# Side-chain changes in an antibody Fv modelled against a Bacillaceae Tubby domain

The binder covers a surface of β-strands and adjoining loops on a Tubby C-terminal domain-containing protein from Bacillaceae, where acidic and basic side chains lie among aromatic and aliphatic ones. All structures and outcomes here are computed, and none has been tested by experiment.

Target sequence: MTSYTYQLPFYRGRLKPIEIFDDQQQKLGSFQRYYRNTIQKIIDRVMGYDFALNVRSLDADHQLICELMEEMHFKSWLRTTWKGYSRNLGDFTLHDKSKIKTHPRMEVHTSVGDTYLIQKDFADRRVWFKDKDGRTLAEVTYDKIMPPQTINIHLHSSELQVYEAAVLYYILSMKY

Starting Fv: VH: EVKLQESGGGLVQPGGSLKLSCATSGFTVSEYMMYWVRQTPEKRLEWVAYITKFTKETYYPDTVKGRFTISRDNAKNTLYLQMSRLKSEDTAMYYCARTALAGSIGYWGQGTTVTVSS VL: DIVLTQSPSSLSASLGDTITITCHASQNINTYISWYQQKPGNIPKLLIYKSSRLNTGVPSRFSGSGSGTGFTLTISSLQPEDIATYYCQQYQSYPYTFGGGTKLEIK

Here is the predicted structure of the unmutated complex.
């Protein structure tokens, strides 16, 4: 098990990178929101930073490791799907499968057929990342209910890296 | 049905410039990580350029940084490599490539030869 | 830059043999390594990604292993069509780098 931390700021619209540290307090990288183009940025600002949620993560040498872009469905206005890529997972999709707002459920589907479930129960201070067989891959804990928070990521498996777990949890935390 | 076809190679003098093109079909060029890889006459493989799909970040090794520029034209479904200040060491077969699995190169074009000679 | 050192640089073996090719990384690259086969006159072909996962259509006599800095490609029951140069490639960090290649010949 390997543990990592970052500080989640109060301000939802922050575009500055959020730094990720290991248990020796060494900077491993960062993650940040981004926009497809200037038009998307303007619309997002007008809508209180609730129009688009794209996130990317970088290593300590500023090399892009993972990126997710929210898909927009004009006909349905559904905001439940992201397209993603990471060096570890390759191409993948993230789907919001939550039936109840208090019990978020998101699924990652890779192009090679792997499936990961991200889940949280009401009032639980833990978010779980599991494979299709229920095996725990990672868990996320935090010190407070509201930002600013210290977020801890505990990796139980090499199937996920902190660069993916951080951006996936960030998306879940911004939606729920 | 994924196809990549390079063009634009040829003989050029040191200090010259070339622009390589890679016509793609069977996929949308903006939806995948794209690469340029070269194979020297000594059969060594060298990665020379990389462009990310969403954030459009570009990466180059020091041997070509500042001289080579990767780009793509989504309307034409085409990847480009602009090469300038060419050196004899740049003589190689240049392949256009697309990811398939993780960071691995799953699809290669047939290559276009660049020869830098005085 | 992460240097990949392949050994041997060339190898001669008999049909039916099991052979191994090694790739040593100058830094920890976890499992972010691929293996490519380039037959004479052809373009490279992806065999293995993420250290041990076979690409679609690759015969099961090919296998890969290793993590950290030491990696192997194993070919069992060597066939005539396996005459090729084999390359390892890391994708842990940019710039991505290749090994020097291993030329395989059949006795």
């Amino acid at each position: 098990m390997t543990s990592y931390t970052y500080q989640l700021p109060f301000y939802r619209g922050r575009l500055k990178p959020i730094e990720i540290f290991d248990d020796q307090q060494q900077k491993l990288g960062s993650f940040q929101r981004y926009y497809r183009n200037t038009i998307q940025k303007i619309i997002d600002r007008v809508m209180g930073y609730d129009f688009a949620l794209n996130v990317r993560s970088l290593d300590a040498d500023h090399q892009l490791i993972c990126e997710l872009m929210e898909e927009m469905h004009f006909k349905s206005w559904l905001r439940t799907t992201w397209k993603g890529y990471s060096r570890n997972l390759g191409d993948f999709t993230l789907h919001d499968k939550s039936k109840i707002k208090t019990h978020p459920r998101m699924e990652v589907h890779t192009s090679v057929g792997d499936t990961y479930l991200i889940q949280k129960d009401f009032a639980d201070r833990r978010v779980w990342f599991k494979d299709k067989d229920g095996r725990t891959l990672a868990e996320v804990t935090y010190d407070k209910i509201m930002p600013p928070q210290t977020i801890n990521i505990h990796l139980h498996s090499s199937e996920l890296q902190v660069y993916e777990a951080a951006v996936l949890y960030y998306i879940l935390s911004m939606k729920y | 049905e994924v196809k990549l076809q390079e063009s634009g190679g040829g003989l050029v003098q040191p200090g010259g410039s070339l622009k390589l093109s890679c016509a793609t079909s069977g996929f949308t060029v903006s939806e995948y990580m794209m690469y340029w890889v070269r194979q020297t006459p000594e059969k060594r493989l060298e990665w020379v350029a990389y462009i990310t799909k969403f954030t459009k970040e570009t990466y180059y090794p020091d041997t070509v940084k500042g001289r080579f520029t990767i780009s793509r034209d989504n309307a034409k479904n085409t990847l480009y490599l602009q090469m300038s200040r060419l050196k004899s060491e740049d003589t190689a077969m240049y392949y256009c490539a697309r990811t398939a699995l993780a960071g691995s190169i799953g699809y290669w074009g047939q290559g276009t030869t660049v020869t830098v000679s005085s | 830059d992460i240097v990949l050192t392949q050994s041997p640089s060339s190898l001669s073996a008999s049909l039916g043999d099991t052979i191994t090719i090694t790739c040593h990384a100058s830094q920890n690259i976890n499992t972010y390594i691929s293996w490519y086969q380039q037959k004479p006159g052809n373009i490279p072909k992806l065999l293995i990604y993420k250290s041990s996962r076979l690409n679609t259509g690759v015969p099961s006599r090919f296998s890969g292993s290793g993590s950290g800095t030491g990696f192997t490609l194993t070919i069992s029951s060597l066939q005539p069509e396996d005459i090729a140069t084999y390359y390892c490639q890391q994708y842990q960090s940019y710039p991505y780098t290749f090994g020097g290649g291993t030329k395989l010949e059949i006795k």

Numbering is sequential along each chain and follows no antibody scheme. In the starting model, CDR-H2 lies across target strand residues R56, E67 and K83 to Y85, while the light chain meets target loop residues including R87 and N88. Each mutant is built on and compared with the best design so far, called the reference.

## 1. Heavy-chain E31K and Y50H, light-chain N30L

Heavy-chain E31 in CDR-H1 forms a salt bridge with target K83, heavy-chain Y50 in CDR-H2 grazes target Y85, and light-chain N30 in CDR-L1 has no steady partner. With lysine, histidine and leucine in their places, the mutant ranks far worse.

No reliable binding pose emerges. Repulsion between the new lysine and target K83 is a plausible cause, although the three changes cannot be separated.

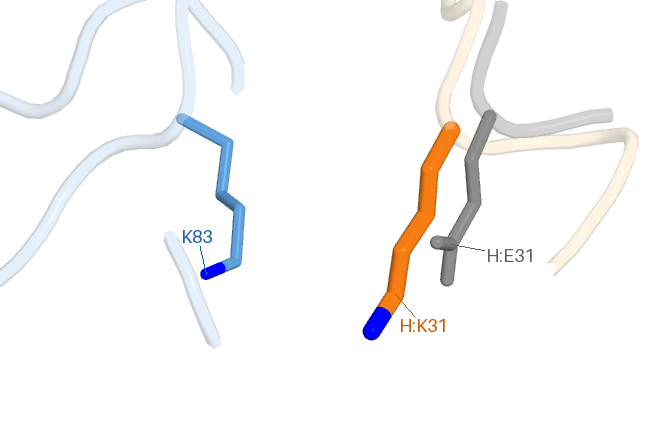
Heavy-chain E31K beside target K83, with the old side chain in gray, the new one in orange and the target in blue. These views use one predicted model apiece and draw its polar contacts as dashes; the text goes by what most predictions agree on, which may be fewer bonds.

## 2. Light-chain K50Y

Tyrosine replaces light-chain K50 in CDR-L2, which hydrogen-bonds to the backbone and side chain of target N88. The predicted effect is strongly negative.

The Fv can no longer be placed with confidence. A rigid ring probably cannot reproduce the bonds that the flexible lysine donates to this loop.

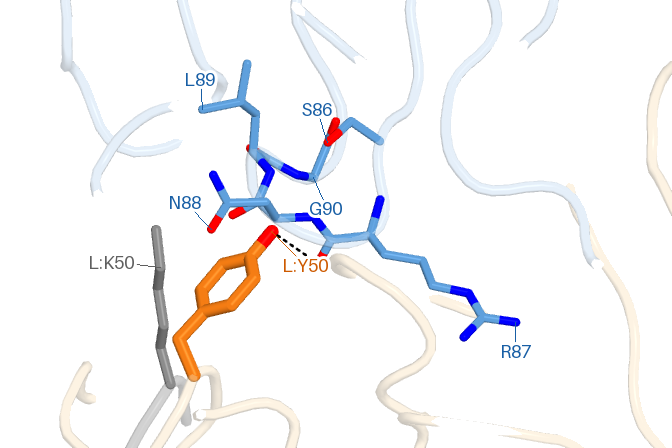
Light-chain K50Y with target residues S86 to G90.

## 3. Heavy-chain A100D

Heavy-chain A100 in CDR-H3, in marginal contact with target S111, becomes aspartate. The mutant ranks better and becomes the reference.

The new carboxylate lies near target D91. Like charges would ordinarily repel, so the contacts do not explain the gain.

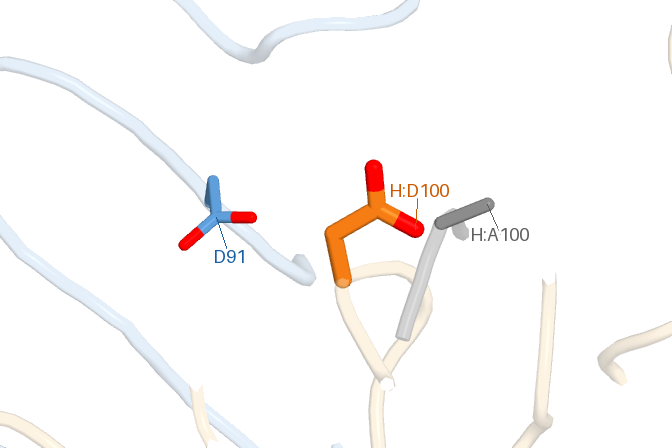
Heavy-chain A100D with target D91.

## 4. Heavy-chain Y32L, light-chain Y91L

Leucine replaces both heavy-chain Y32 in CDR-H1, which brushes target D91, and light-chain Y91 in CDR-L3, which rests against target R87. The result is expected to be a much weaker binder.

Its pose is uncertain. A flat ring may suit the target arginine better than a branched side chain does, but either change could be responsible.

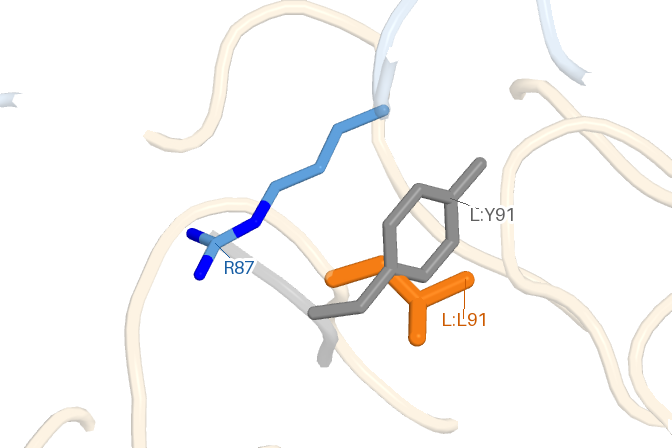
Light-chain Y91L with target R87.

## 5. Heavy-chain L101P, light-chain Y32F

Heavy-chain L101 in CDR-H3, which only skims target V112 in the reference, becomes proline. Light-chain Y32 in CDR-L1, lying against target R87 and N88, becomes phenylalanine. The pair is expected to help, and both changes are carried forward.

The proline still skims target V112, and the phenylalanine packs against target R87, N88 and Q161. Heavy-chain D100 gains a hydrogen bond to target S111, and heavy-chain G103 bonds backbone to backbone with target R87. Proline may hold CDR-H3 in a suitable shape, though this mutant isolates neither change.

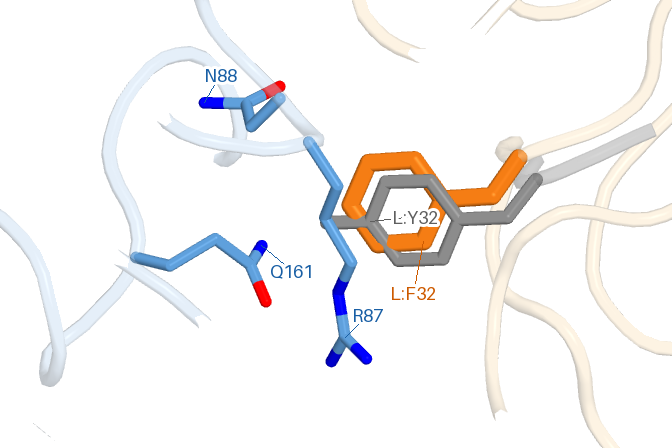
Light-chain Y32F with target R87, N88 and Q161.

## 6. Heavy-chain Y32H, M33N and T55S

In CDR-H1, heavy-chain Y32 now leans on target D91, and heavy-chain M33 on target Y85. In CDR-H2, heavy-chain T55 touches target Y34 and hydrogen-bonds to target E67 through its backbone and side chain. When they become histidine, asparagine and serine, the predicted effect is positive, and all three enter the reference.

The histidine hydrogen-bonds to target D91, and the asparagine stays against target Y85. The serine keeps the bonds to target E67 and both packs against and hydrogen-bonds to target R56, while heavy-chain F54 loses contact with target G84. Better polar pairing with charged target residues may underlie the shared gain.

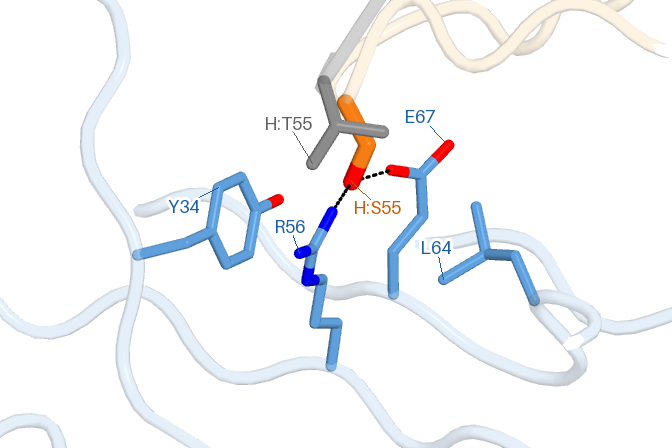
Heavy-chain T55S with target Y34, R56, L64 and E67.

## 7. Heavy-chain E31Y and S55I, light-chain Y49H

Tyrosine replaces heavy-chain E31, the partner of target K83, and isoleucine replaces heavy-chain S55, which bonds to target R56 and E67. Light-chain Y49, a framework residue just reaching target V112, becomes histidine. Together these changes are expected to hurt severely.

The model yields no dependable pose. Loss of the acid or of the serine hydroxyl could account for this, and the part played by the framework change is unknown.

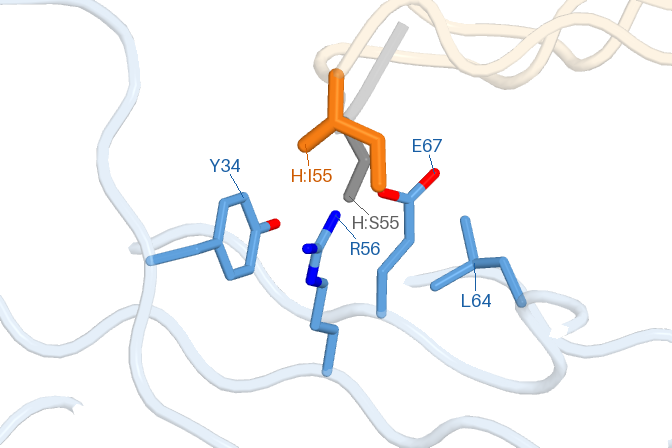
Heavy-chain S55I laid onto the reference pose, with target Y34, R56, L64 and E67.

## 8. Heavy-chain T52L, light-chain F32I

Heavy-chain T52 in CDR-H2, against target L64, becomes leucine, and light-chain F32, spanning target R87, N88 and Q161, becomes isoleucine. This mutant ranks far worse.

The leucine still meets target L64, but the isoleucine retains only target N88. Heavy-chain E31, H32 and K53 lose their bonds to target K83, D91 and G84, respectively. New contacts from heavy-chain P101 to target D91 and from light-chain Y94 to target R87 do not compensate. Such scattered differences suggest that one or both changes shift how the Fv sits.

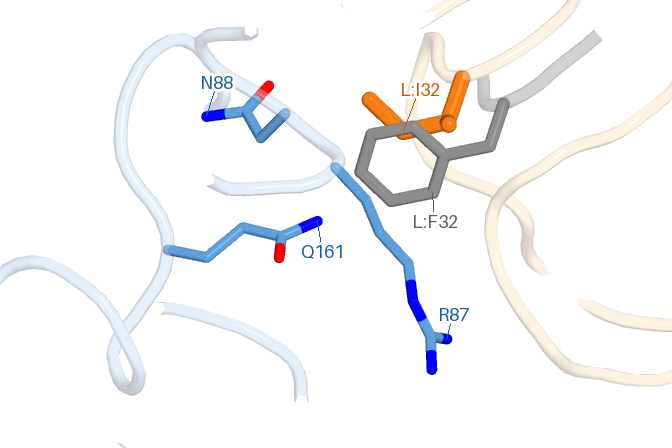
Light-chain F32I with target R87, N88 and Q161.

## 9. Light-chain N30Q

Light-chain N30, now in faint contact with target Q161, is lengthened to glutamine. The ranking is about the same, and the reference stands.

The longer amide hydrogen-bonds to target Q161. That bond may be worth little more than the bonds to water it replaces.

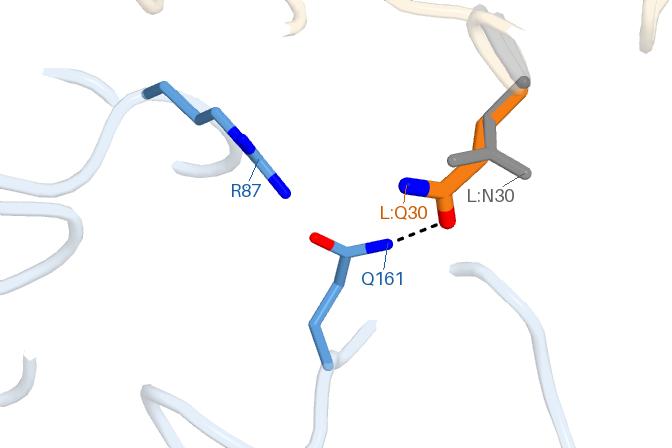
Light-chain N30Q with target R87 and Q161.

## 10. Heavy-chain E31D

Heavy-chain E31, salt-bridged to target K83, is shortened to aspartate. The predicted effect is neutral, so glutamate stays.

The salt bridge survives, suggesting that charge matters more than length here. The poor mutants carrying lysine or tyrosine at this position fit that reading, although they include other changes.

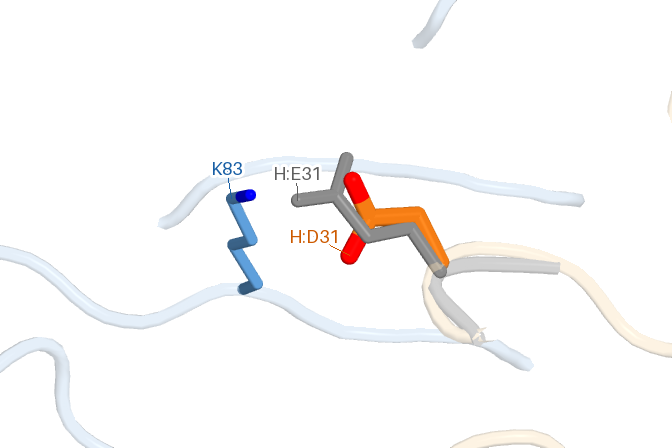
Heavy-chain E31D with target K83.

## 11. Heavy-chain E31V and T52I

Valine replaces heavy-chain E31, paired with target K83, and isoleucine replaces heavy-chain T52, next to target L64. This Fv is expected to be a far weaker binder.

It has no well-defined placement on the target. Valine cannot form the salt bridge, and isoleucine adds bulk while removing a hydroxyl, so either may contribute.

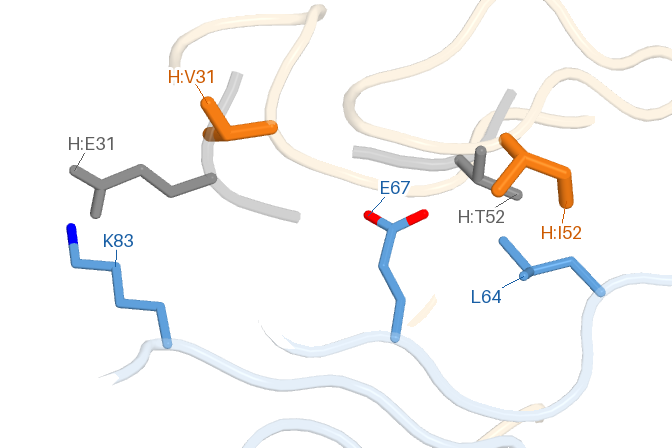
Heavy-chain T52I and E31V with target L64, E67 and K83.

## 12. Light-chain N30D

Aspartate replaces light-chain N30 at its glancing contact with target Q161. The change is expected neither to help nor to hurt and is not kept.

The contact stays marginal, and light-chain Q92 gains a hydrogen bond to target R87. With asparagine, glutamine and aspartate faring alike, this position appears peripheral.

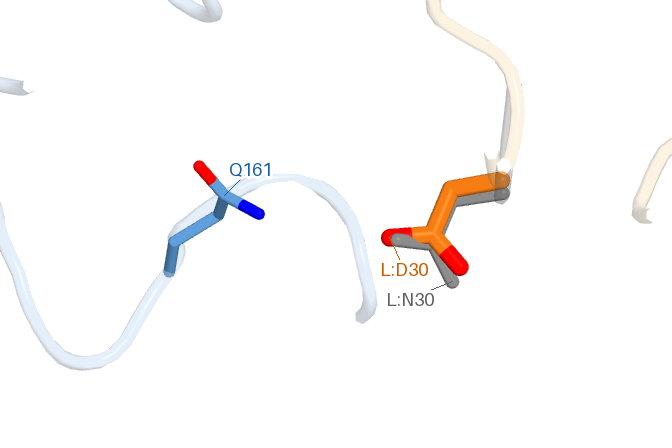
Light-chain N30D with target Q161.

## 13. Heavy-chain G103W

Heavy-chain G103 in CDR-H3, whose backbone bonds to that of target R87, becomes tryptophan. The mutant ranks worse.

The indole packs against target I65, Y85, S86 and R87, and CDR-H2 gains packing too. However, heavy-chain E31, H32 and K53 again lose their bonds to target K83, D91 and G84. The large ring probably displaces the Fv enough to cost more in polar pairing than it returns in packing.

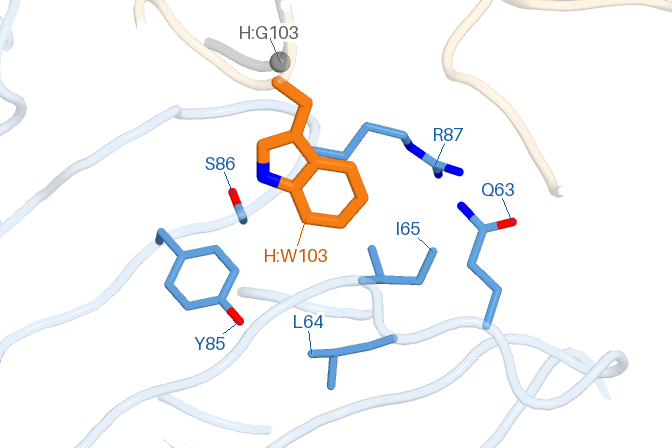
Heavy-chain G103W with target Q63 to I65 and Y85 to R87.

## 14. Heavy-chain D100R, light-chain F32H and R53K

Heavy-chain D100 now lies against target D91 and hydrogen-bonds to its backbone and to target S111. Light-chain F32 covers target R87, N88 and Q161, and light-chain R53 in CDR-L2 forms a salt bridge with target D114. Substituting arginine, histidine and lysine, respectively, is expected to hurt greatly.

The arginine bonds only to the backbone of target S111, the histidine engages only target N88, and the lysine has no lasting contact. Some packing is gained elsewhere, but the combined losses probably outweigh it. Despite its opposite charge, the arginine forms no salt bridge with target D91.

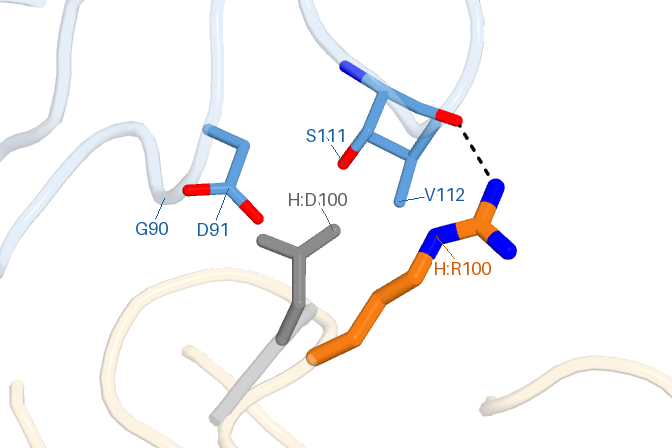
Heavy-chain D100R with target G90, D91, S111 and V112.

## 15. Heavy-chain P101L

Heavy-chain P101, lightly touching target V112, reverts to leucine. The predicted effect is negative.

Leucine packs against target V112 and makes a backbone bond with target D91. Meanwhile, heavy-chain H32 and D100 lose their hydrogen bonds to target D91, and heavy-chain D100 also loses its packing there. This single change supports a role for the proline, most likely in shaping the loop so that other residues can engage.

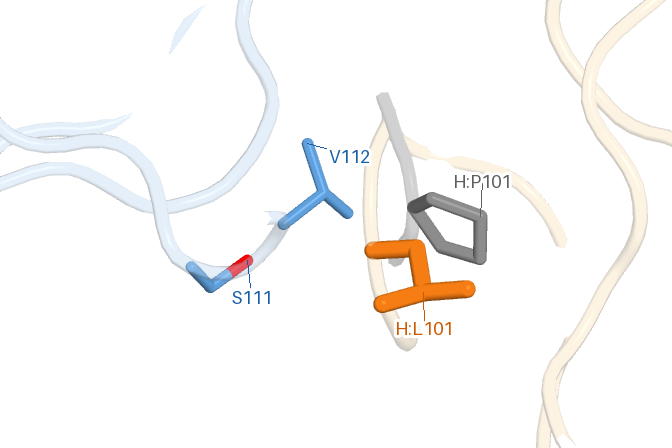
Heavy-chain P101L with target S111 and V112.

## 16. Light-chain Y91D

Aspartate replaces light-chain Y91, which lies against target R87. The mutant is expected to be a weaker binder.

The short acid scarcely reaches the arginine and forms no salt bridge. Consistent with the earlier leucine-containing mutant, this position seems to need the reach and broad face of a ring.

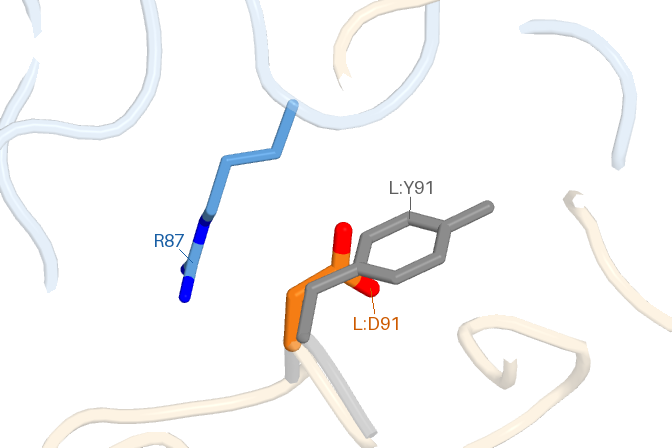
Light-chain Y91D with target R87.

## The resulting design and what the target favors

The best design is mutant 6, which ranks far better than the start and has a confidently predicted interface. It carries heavy-chain Y32H, M33N, T55S, A100D and L101P, together with light-chain Y32F.

Final Fv: VH: EVKLQESGGGLVQPGGSLKLSCATSGFTVSEHNMYWVRQTPEKRLEWVAYITKFSKETYYPDTVKGRFTISRDNAKNTLYLQMSRLKSEDTAMYYCARTDPAGSIGYWGQGTTVTVSS VL: DIVLTQSPSSLSASLGDTITITCHASQNINTFISWYQQKPGNIPKLLIYKSSRLNTGVPSRFSGSGSGTGFTLTISSLQPEDIATYYCQQYQSYPYTFGGGTKLEIK

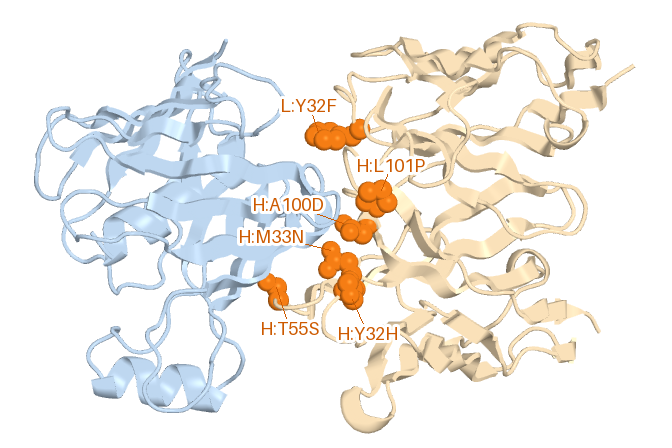
The final complex, with the target in pale blue, the binder in pale orange and side chains that differ from the start as orange spheres.

Over the strands, the predictions favor matched polar groups on the heavy chain: an acid at 31 for target K83, a hydrogen-bonding histidine at 32 for target D91, and a small hydroxyl side chain at 55 for target R56 and E67. Heavy-chain K53 and E57 add salt bridges to target D91 and R56, and heavy-chain F54 covers target Y34, E67, M69 and K83, although no mutant tests these three. In CDR-H3, the favored residues are aspartate at 100, proline at 101 and glycine at 103, apparently for hydrogen bonding and loop shape.

At the target loops, the predictions favor aromatic rings at light-chain 32 and 91 against target R87, light-chain K50 as a donor to target N88 and, less certainly, light-chain R53 opposite target D114.

They disfavor tryptophan at heavy-chain 103, leucine at heavy-chain 101, tyrosine at light-chain 50 and aspartate at light-chain 91. Combined changes also argue against losing the acid at heavy-chain 31 or placing larger hydrophobic residues at heavy-chain 52 and 55. In these models, added packing does not repay the loss of the polar bonds around target K83 and D91.